# Shaping a minibinder for a nucleotidyltransferase domain

The target is a nucleotidyltransferase domain-containing protein from Thermodesulfobacteriaceae.

Target sequence: MAGLSRRTAPEGPGGGPRYLRALGLRNYQAILFGSFARGDFGETSDVDLLIISEELPRDLRERMEVLSRARLVAPRVEPVGWRPEEWEARKERGDPFIKILEEEGIPLS

Starting binder: MSEAEIEARIRALLRRRDEVLDEIRRYAAQGMEGSPKYRDAWRRKYKLDVKLEYLMEVLAQVRQQ

The predicted pose of the binder on its target:
């Protein structure tokens, strides 16, 4: 992907960076996963984005509203938001998704 | 997001998961259990499962209010 102009860099692959700016968290980890993370840009591909942050509400209804609002500027982004303790609990349980993220995930933060 | 919007999103993801499961069954019938395509299909299924689990937790919380 040589020759990208600085004009196109803010949009990034599928709007992930634009989504994160709109989300407005001060401290977070963000990881791209799925087909977009592998550079497989199919016309039906969503941009799957994991956000880990202590700033995400514990209340899941409120959390969903926060995550969905940022999709307005980046509608292809499909967010999954976890608080750090939820992320650690999944790692401790051996959730198969964790291995997928370790193998394919691309950090954006 | 309203309860109805959450429910609609869950239904859409369930349909996508069903399609991926059908794809997995077709690959298994073709003897492709060791192929990259089969592995990738299972990975897509797991990612859908994560999204579904998340939304079902949200839906349960919304319904309690």
């Amino acid at each position: 992907m040589a020759g990208l102009s600085r004009r196109t860099a803010p949009e990034g692959p599928g709007g992930g960076p634009r989504y994160l700016r709109a989300l407005g968290l001060r401290n977070y980890q963000a990881i791209l996963f799925g087909s977009f993370a592998r550079g497989d840009f199919g016309e039906t591909s969503d941009v799957d984005l994991l956000i880990i942050s202590e700033e995400l509400p514990r209340d899941l209804r409120e959390r969903m509203e926060v995550l969905s609002r940022a999709r307005l500027v980046a509608p292809r982004v499909e967010p999954v938001g976890w608080r750090p303790e939820e992320w650690e609990a999944r790692k401790e349980r051996g959730d198969p998704f964790i291995k997928i993220l370790e193998e394919e995930g691309i950090p954006l933060s | 997001m309203s309860e109805a919007e959450i429910e609609a999103r869950i239904r859409a993801l369930l349909r996508r998961r069903d399609e991926v499961l059908d794809e997995i069954r077709r690959y298994a019938a073709q003897g492709m259990e060791g192929s990259p395509k089969y592995r990738d299909a299972w990975r897509r299924k797991y990612k859908l499962d994560v999204k579904l689990e998340y939304l079902m937790e949200v839906l349960a919380q919304v319904r309690q209010q």

Every structure and binding outcome here is a computed prediction, with none measured.

## The middle of helix 2 and the charges around it

Problem 1. What do K47W and Q61K, both on the binder's second helix, do to the starting design?

Solution. Computed binding holds level, so the start remains the incumbent, the best design so far. K47 rests against target F33 and F97, and the larger tryptophan also reaches G34, I100 and L101. However, K61 loses glutamine's hydrogen bonds to the backbone of target L60 and R61, and binder V50 leaves target W82. Gains and losses may cancel.

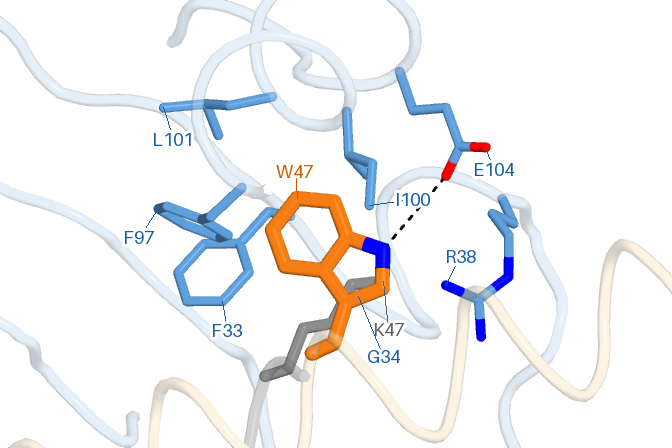
K47W, with the old side chain gray, the new one orange, and target residues including F33, F97 and I100 blue. Throughout, dashed lines are the polar contacts of just the one model drawn; the text follows the consensus of the predictions, so the two can differ.

Problem 2. What about K47G, together with R9Y on helix 1?

Solution. There is little change in computed binding, and neither is kept. Glycine has no side chain to offer target F33 and F97, and tyrosine cannot replace arginine's salt bridge to target E78. The binder's placement is uncertain, so its new contacts are unknown.

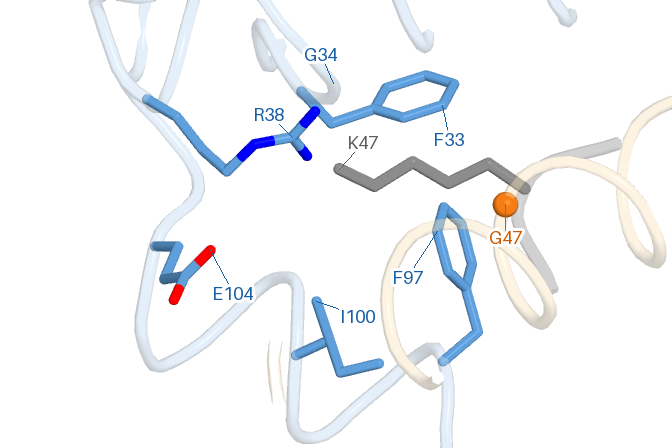
K47G beside target F33 and F97.

Problem 3. How do R43D and K51R fare on helix 2?

Solution. Computed binding goes down, and the incumbent stays. R43 pairs with target E103 and E104, and binder K51 with target D48. Aspartate may be repelled by those glutamates, but without a reliable structure or separate trials, neither substitution can be blamed.

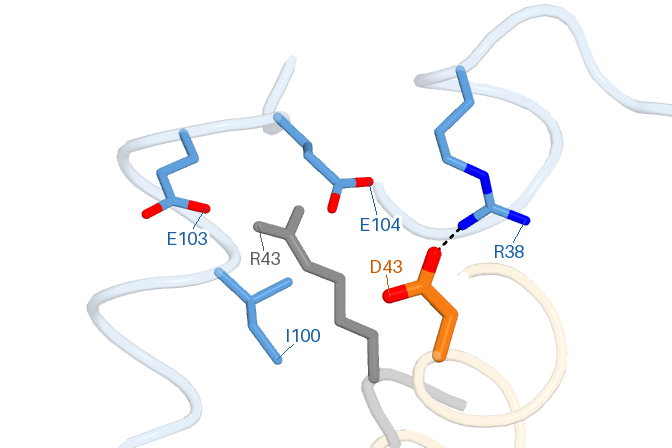
R43D near target I100, E103 and E104.

Problem 4. What happens with R9L and K47R?

Solution. The pair leaves computed binding about the same and is set aside. Leucine removes the charge facing target E78, while arginine preserves a long, positive side chain where lysine meets target F33 and F97. The modelled complex is too uncertain to explain more.

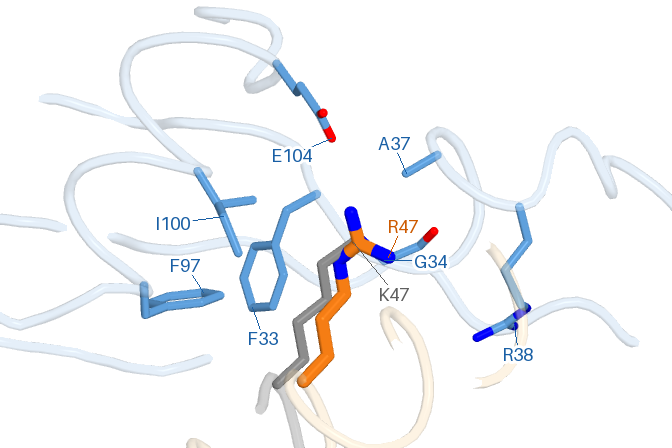
K47R with target F33, F97 and E104.

Problem 5. And if K47M accompanies R16Y on helix 1?

Solution. Again computed binding is essentially unchanged, and the start stands. Methionine keeps the contacts with target F33 and F97 and adds I100. Possibly offsetting this, Y16 loses arginine's salt bridge to target D46, and binder R44 comes near the similarly charged target R38.

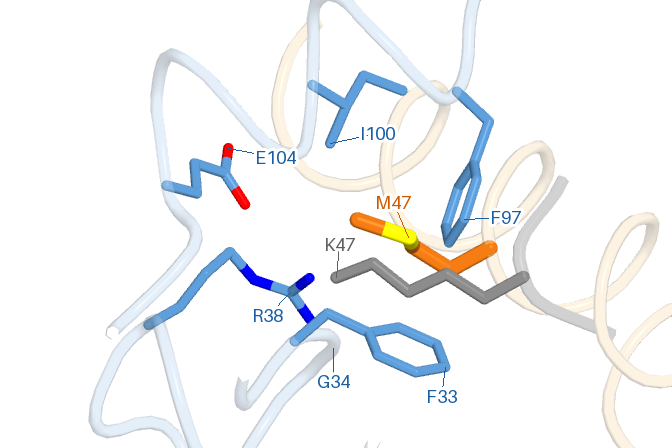
K47M among target F33, F97 and I100.

## The hydrophobic patch at target M64 and the neighbouring acids

Problem 6. What follows when Y54F removes a hydroxyl group from helix 2?

Solution. Computed binding goes up sharply, making this the incumbent. Tyrosine lies against target M64 alone, whereas phenylalanine also meets L67, V80, G81 and W82. Burying a hydroxyl without a hydrogen-bond partner is costly, so its removal probably lets the ring settle into this nonpolar patch.

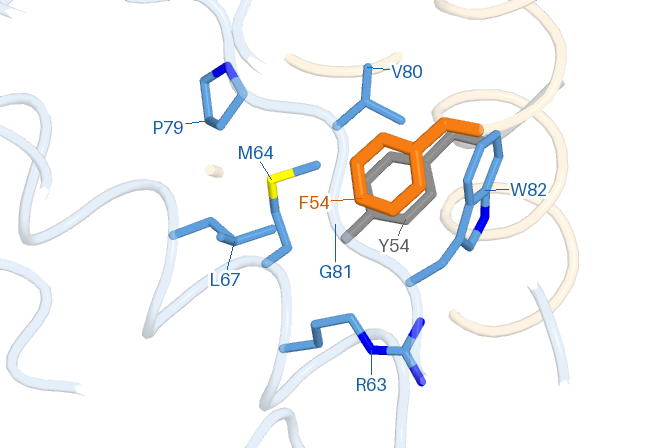
Y54F with target M64, L67, V80 and W82.

Problem 7. From there, what is the effect of F54M with E57D, a helical turn away?

Solution. Computed binding goes far down, so F54 and E57 stay. Methionine touches only target R63 and M64, giving up most of the ring's contacts. D57 leans on target L60, which glutamate merely grazes. Losing the broad aromatic surface is a plausible cause, though this trial does not isolate it.

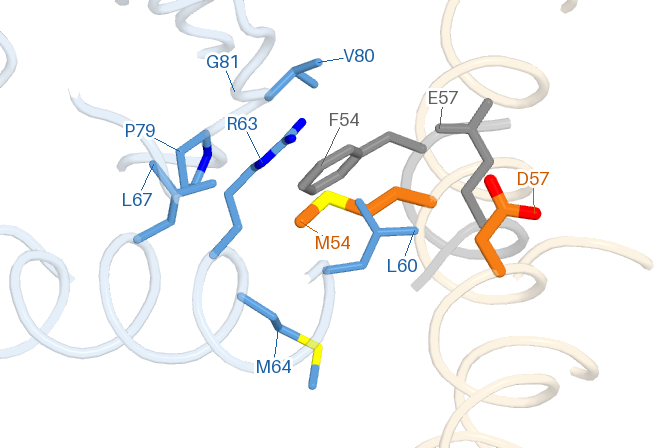
F54M and E57D near target L60, R63 and M64.

Problem 8. How does the incumbent respond to R9N and K51Y?

Solution. Down goes computed binding, by a lot, and both are dropped. N9 loses arginine's salt bridges, here to target D46 and E78. Y51 trades lysine's salt bridge with target D48 for hydrogen bonds to D48 and E78 and contact with V80. The binder shifts, and its V50 leaves target W82. Neutral side chains may serve this acidic cluster poorly.

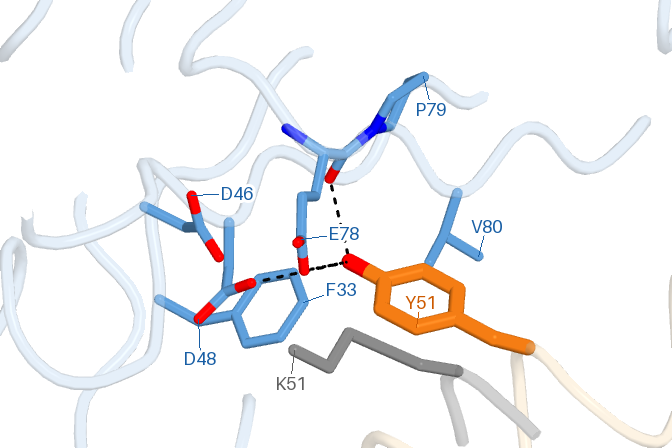
K51Y beside target D48, E78 and V80.

Problem 9. What of the adjacent substitutions V50A and K51R?

Solution. They send computed binding up, and both join the incumbent. Where lysine reaches only target D48, arginine forms salt bridges with D46, D48 and E78 and lies against F33. Its broad charged group seems suited to the cluster. A50 keeps target F97 but gives up V80 and W82, while binder E57 settles against that tryptophan. The credit belongs to the pair.

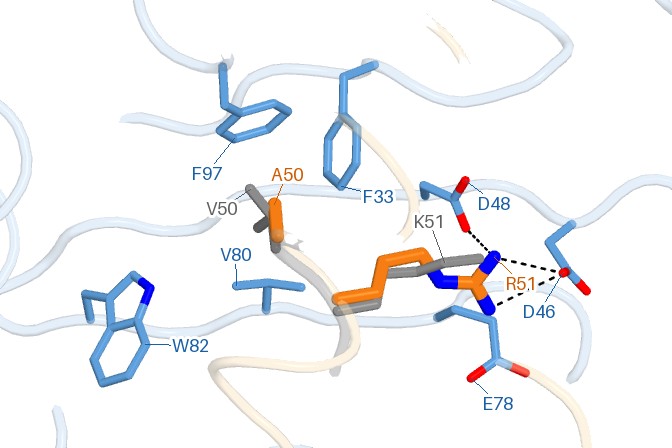
V50A and K51R with target D46, D48, E78 and F97.

Problem 10. What comes of R9D together with V58I, late in helix 2?

Solution. Computed binding goes down steeply, and neither is kept. Isoleucine meets target M64 just as valine does. D9 loses the salt bridge to target E78, and binder E57 slips off target W82. Reversing a charge beside acidic residues looks the likelier cause.

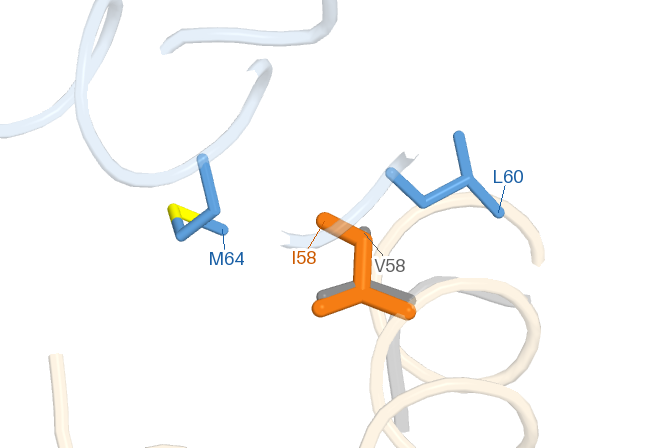
V58I beside target L60 and M64.

## The acidic cluster and the interface rim

Problem 11. Where do E53D and Q61E, on helix 2, take the design?

Solution. Up goes computed binding, and both are carried forward. The shorter D53 keeps the salt bridge to target R90 and now nestles against it, but loses the one to R93. E61 still touches target L60, though it loses the backbone hydrogen bond and sits near negative D59. Binder Q65 gains packing against target R61. These mixed changes do not clearly explain the gain.

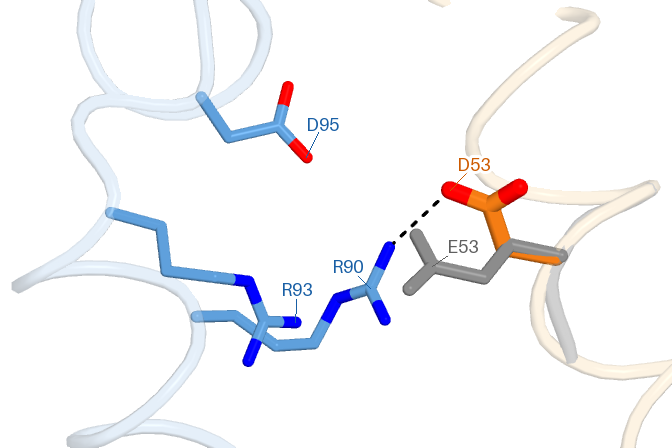
E53D with target R90, R93 and D95.

Problem 12. What if R51Y comes with M1P at the binder's N-terminus?

Solution. The pair takes computed binding far down and is discarded. It replaces the methionine touching target M64 and the arginine bridging target D46, D48 and E78. No dependable arrangement emerges to show what the new residues do.

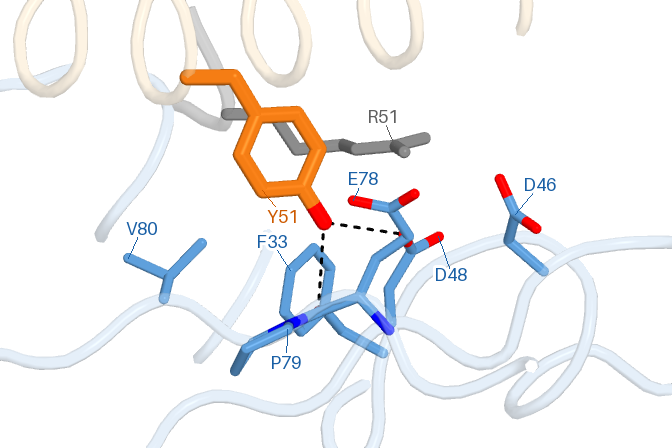
R51Y near target D46, D48 and E78.

Problem 13. And R51Y alone?

Solution. This suffices to send computed binding far down, so R51 stays. Tyrosine lies against target E78 and V80 but forms no salt bridges. Binder K47 and D53 also lose packing against target I100 and R90, respectively. A ring apparently cannot stand in for positive charge here.

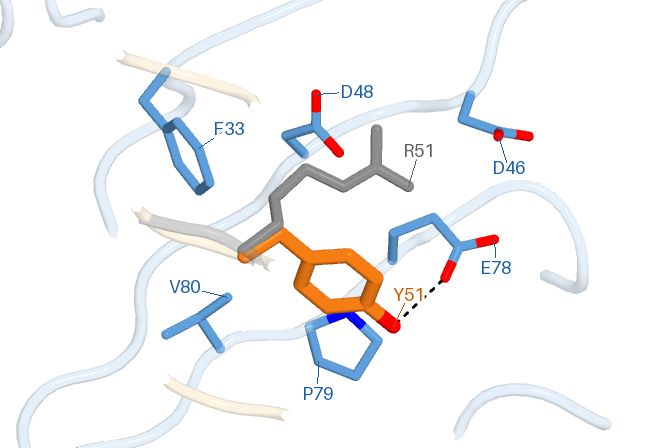
R51Y with target F33, D48, E78 and V80.

Problem 14. What does Y46D do on helix 2?

Solution. Computed binding goes down heavily, and tyrosine is retained. Its ring covers target P96 and I100, whereas aspartate touches only I100. Binder V62 gains a backbone hydrogen bond, but R43, D53 and Q65 each lose contact. A short, charged side chain probably suits this nonpolar surface badly.

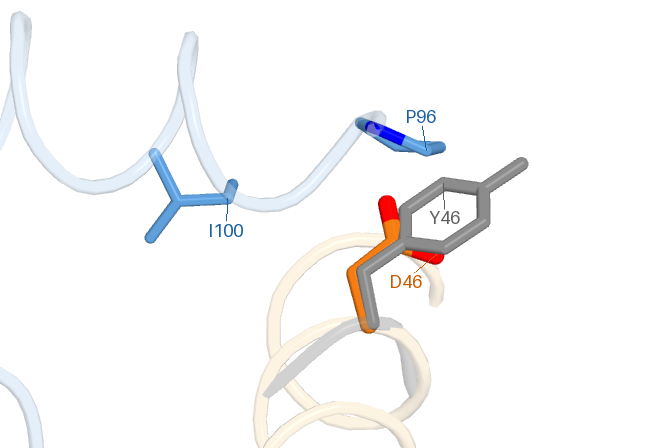
Y46D beside target P96 and I100.

Problem 15. How about Y46S combined with R9N?

Solution. Here too computed binding goes far down, leaving the incumbent in place. Serine only skims target P96, F97 and I100, and asparagine loses the salt bridge to target E78. Either loss could matter, and a new bridge from binder E57 to target R90 does not make up the difference.

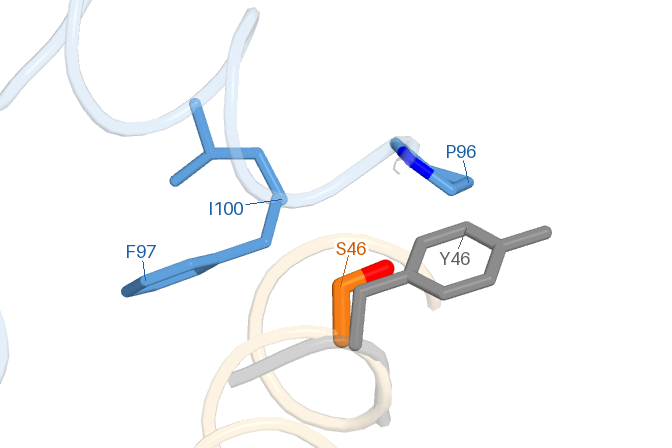
Y46S near target P96, F97 and I100.

Problem 16. What does R9Q do by itself?

Solution. It drives computed binding sharply down, so R9 stays. Glutamine hardly reaches target E78, binder R51 loses its hold on that same glutamate, and binder Q65 loses its hydrogen bond to target R61. R9 may help organize the charged network, despite lying near positive target R71. Its importance seems to depend on context, since pairs containing R9Y or R9L make little difference to the starting design.

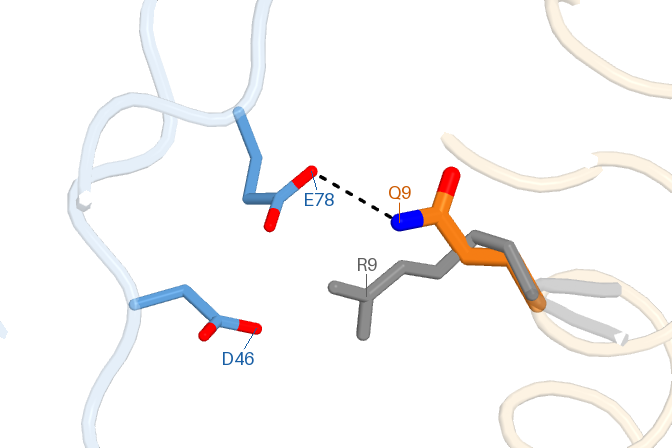
R9Q with target D46 and E78.

Problem 17. What results from R43Y and E57K, well apart on helix 2?

Solution. Computed binding goes down a long way, and the incumbent holds. Tyrosine removes the charge that pairs with target E103 and E104, while lysine reverses the charge beside target W82. The binder cannot be placed with confidence, so the cause remains open.

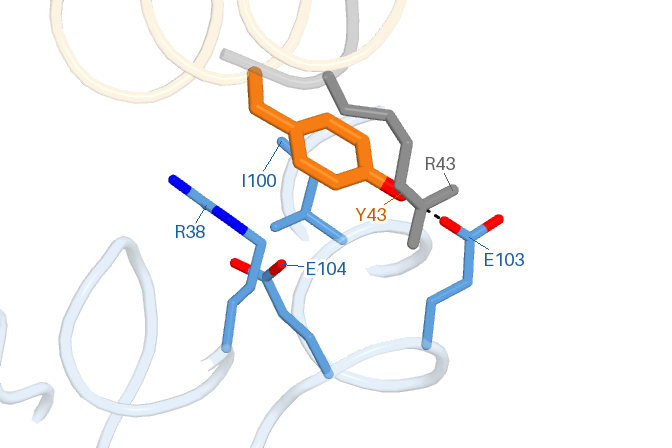
R43Y beside target I100, E103 and E104.

## The whole interface

The best design carries V50A, K51R, E53D, Y54F and Q61E, and its computed binding is far above that of the start.

Final binder: MSEAEIEARIRALLRRRDEVLDEIRRYAAQGMEGSPKYRDAWRRKYKLDARLDFLMEVLAEVRQQ

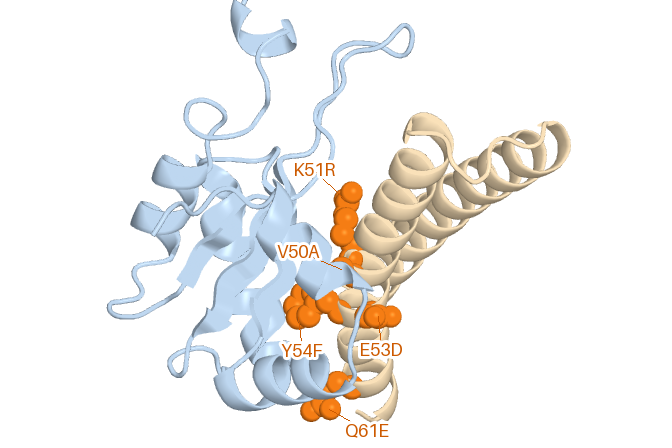
The final complex, with the target pale blue, the binder pale orange, and side chains that differ from the start as orange spheres.

The predictions favor phenylalanine at binder position 54, against target M64, L67, V80 and W82, and tyrosine at binder position 46, over target P96 and I100. For the acidic cluster of target D46, D48 and E78, they favor arginine at binder positions 9 and 51. The gain with R51 comes alongside A50, just as D53 and E61 are supported only as a pair. Binder R43 appears worth keeping opposite target E103 and E104, although it is never changed alone. Binder position 47 seems tolerant, at least in paired substitutions on the starting design.

The predictions argue against tyrosine, and probably methionine, at binder position 54, against small polar residues at 46, and against giving up the positive charge at 9 or 51 once both hold arginine.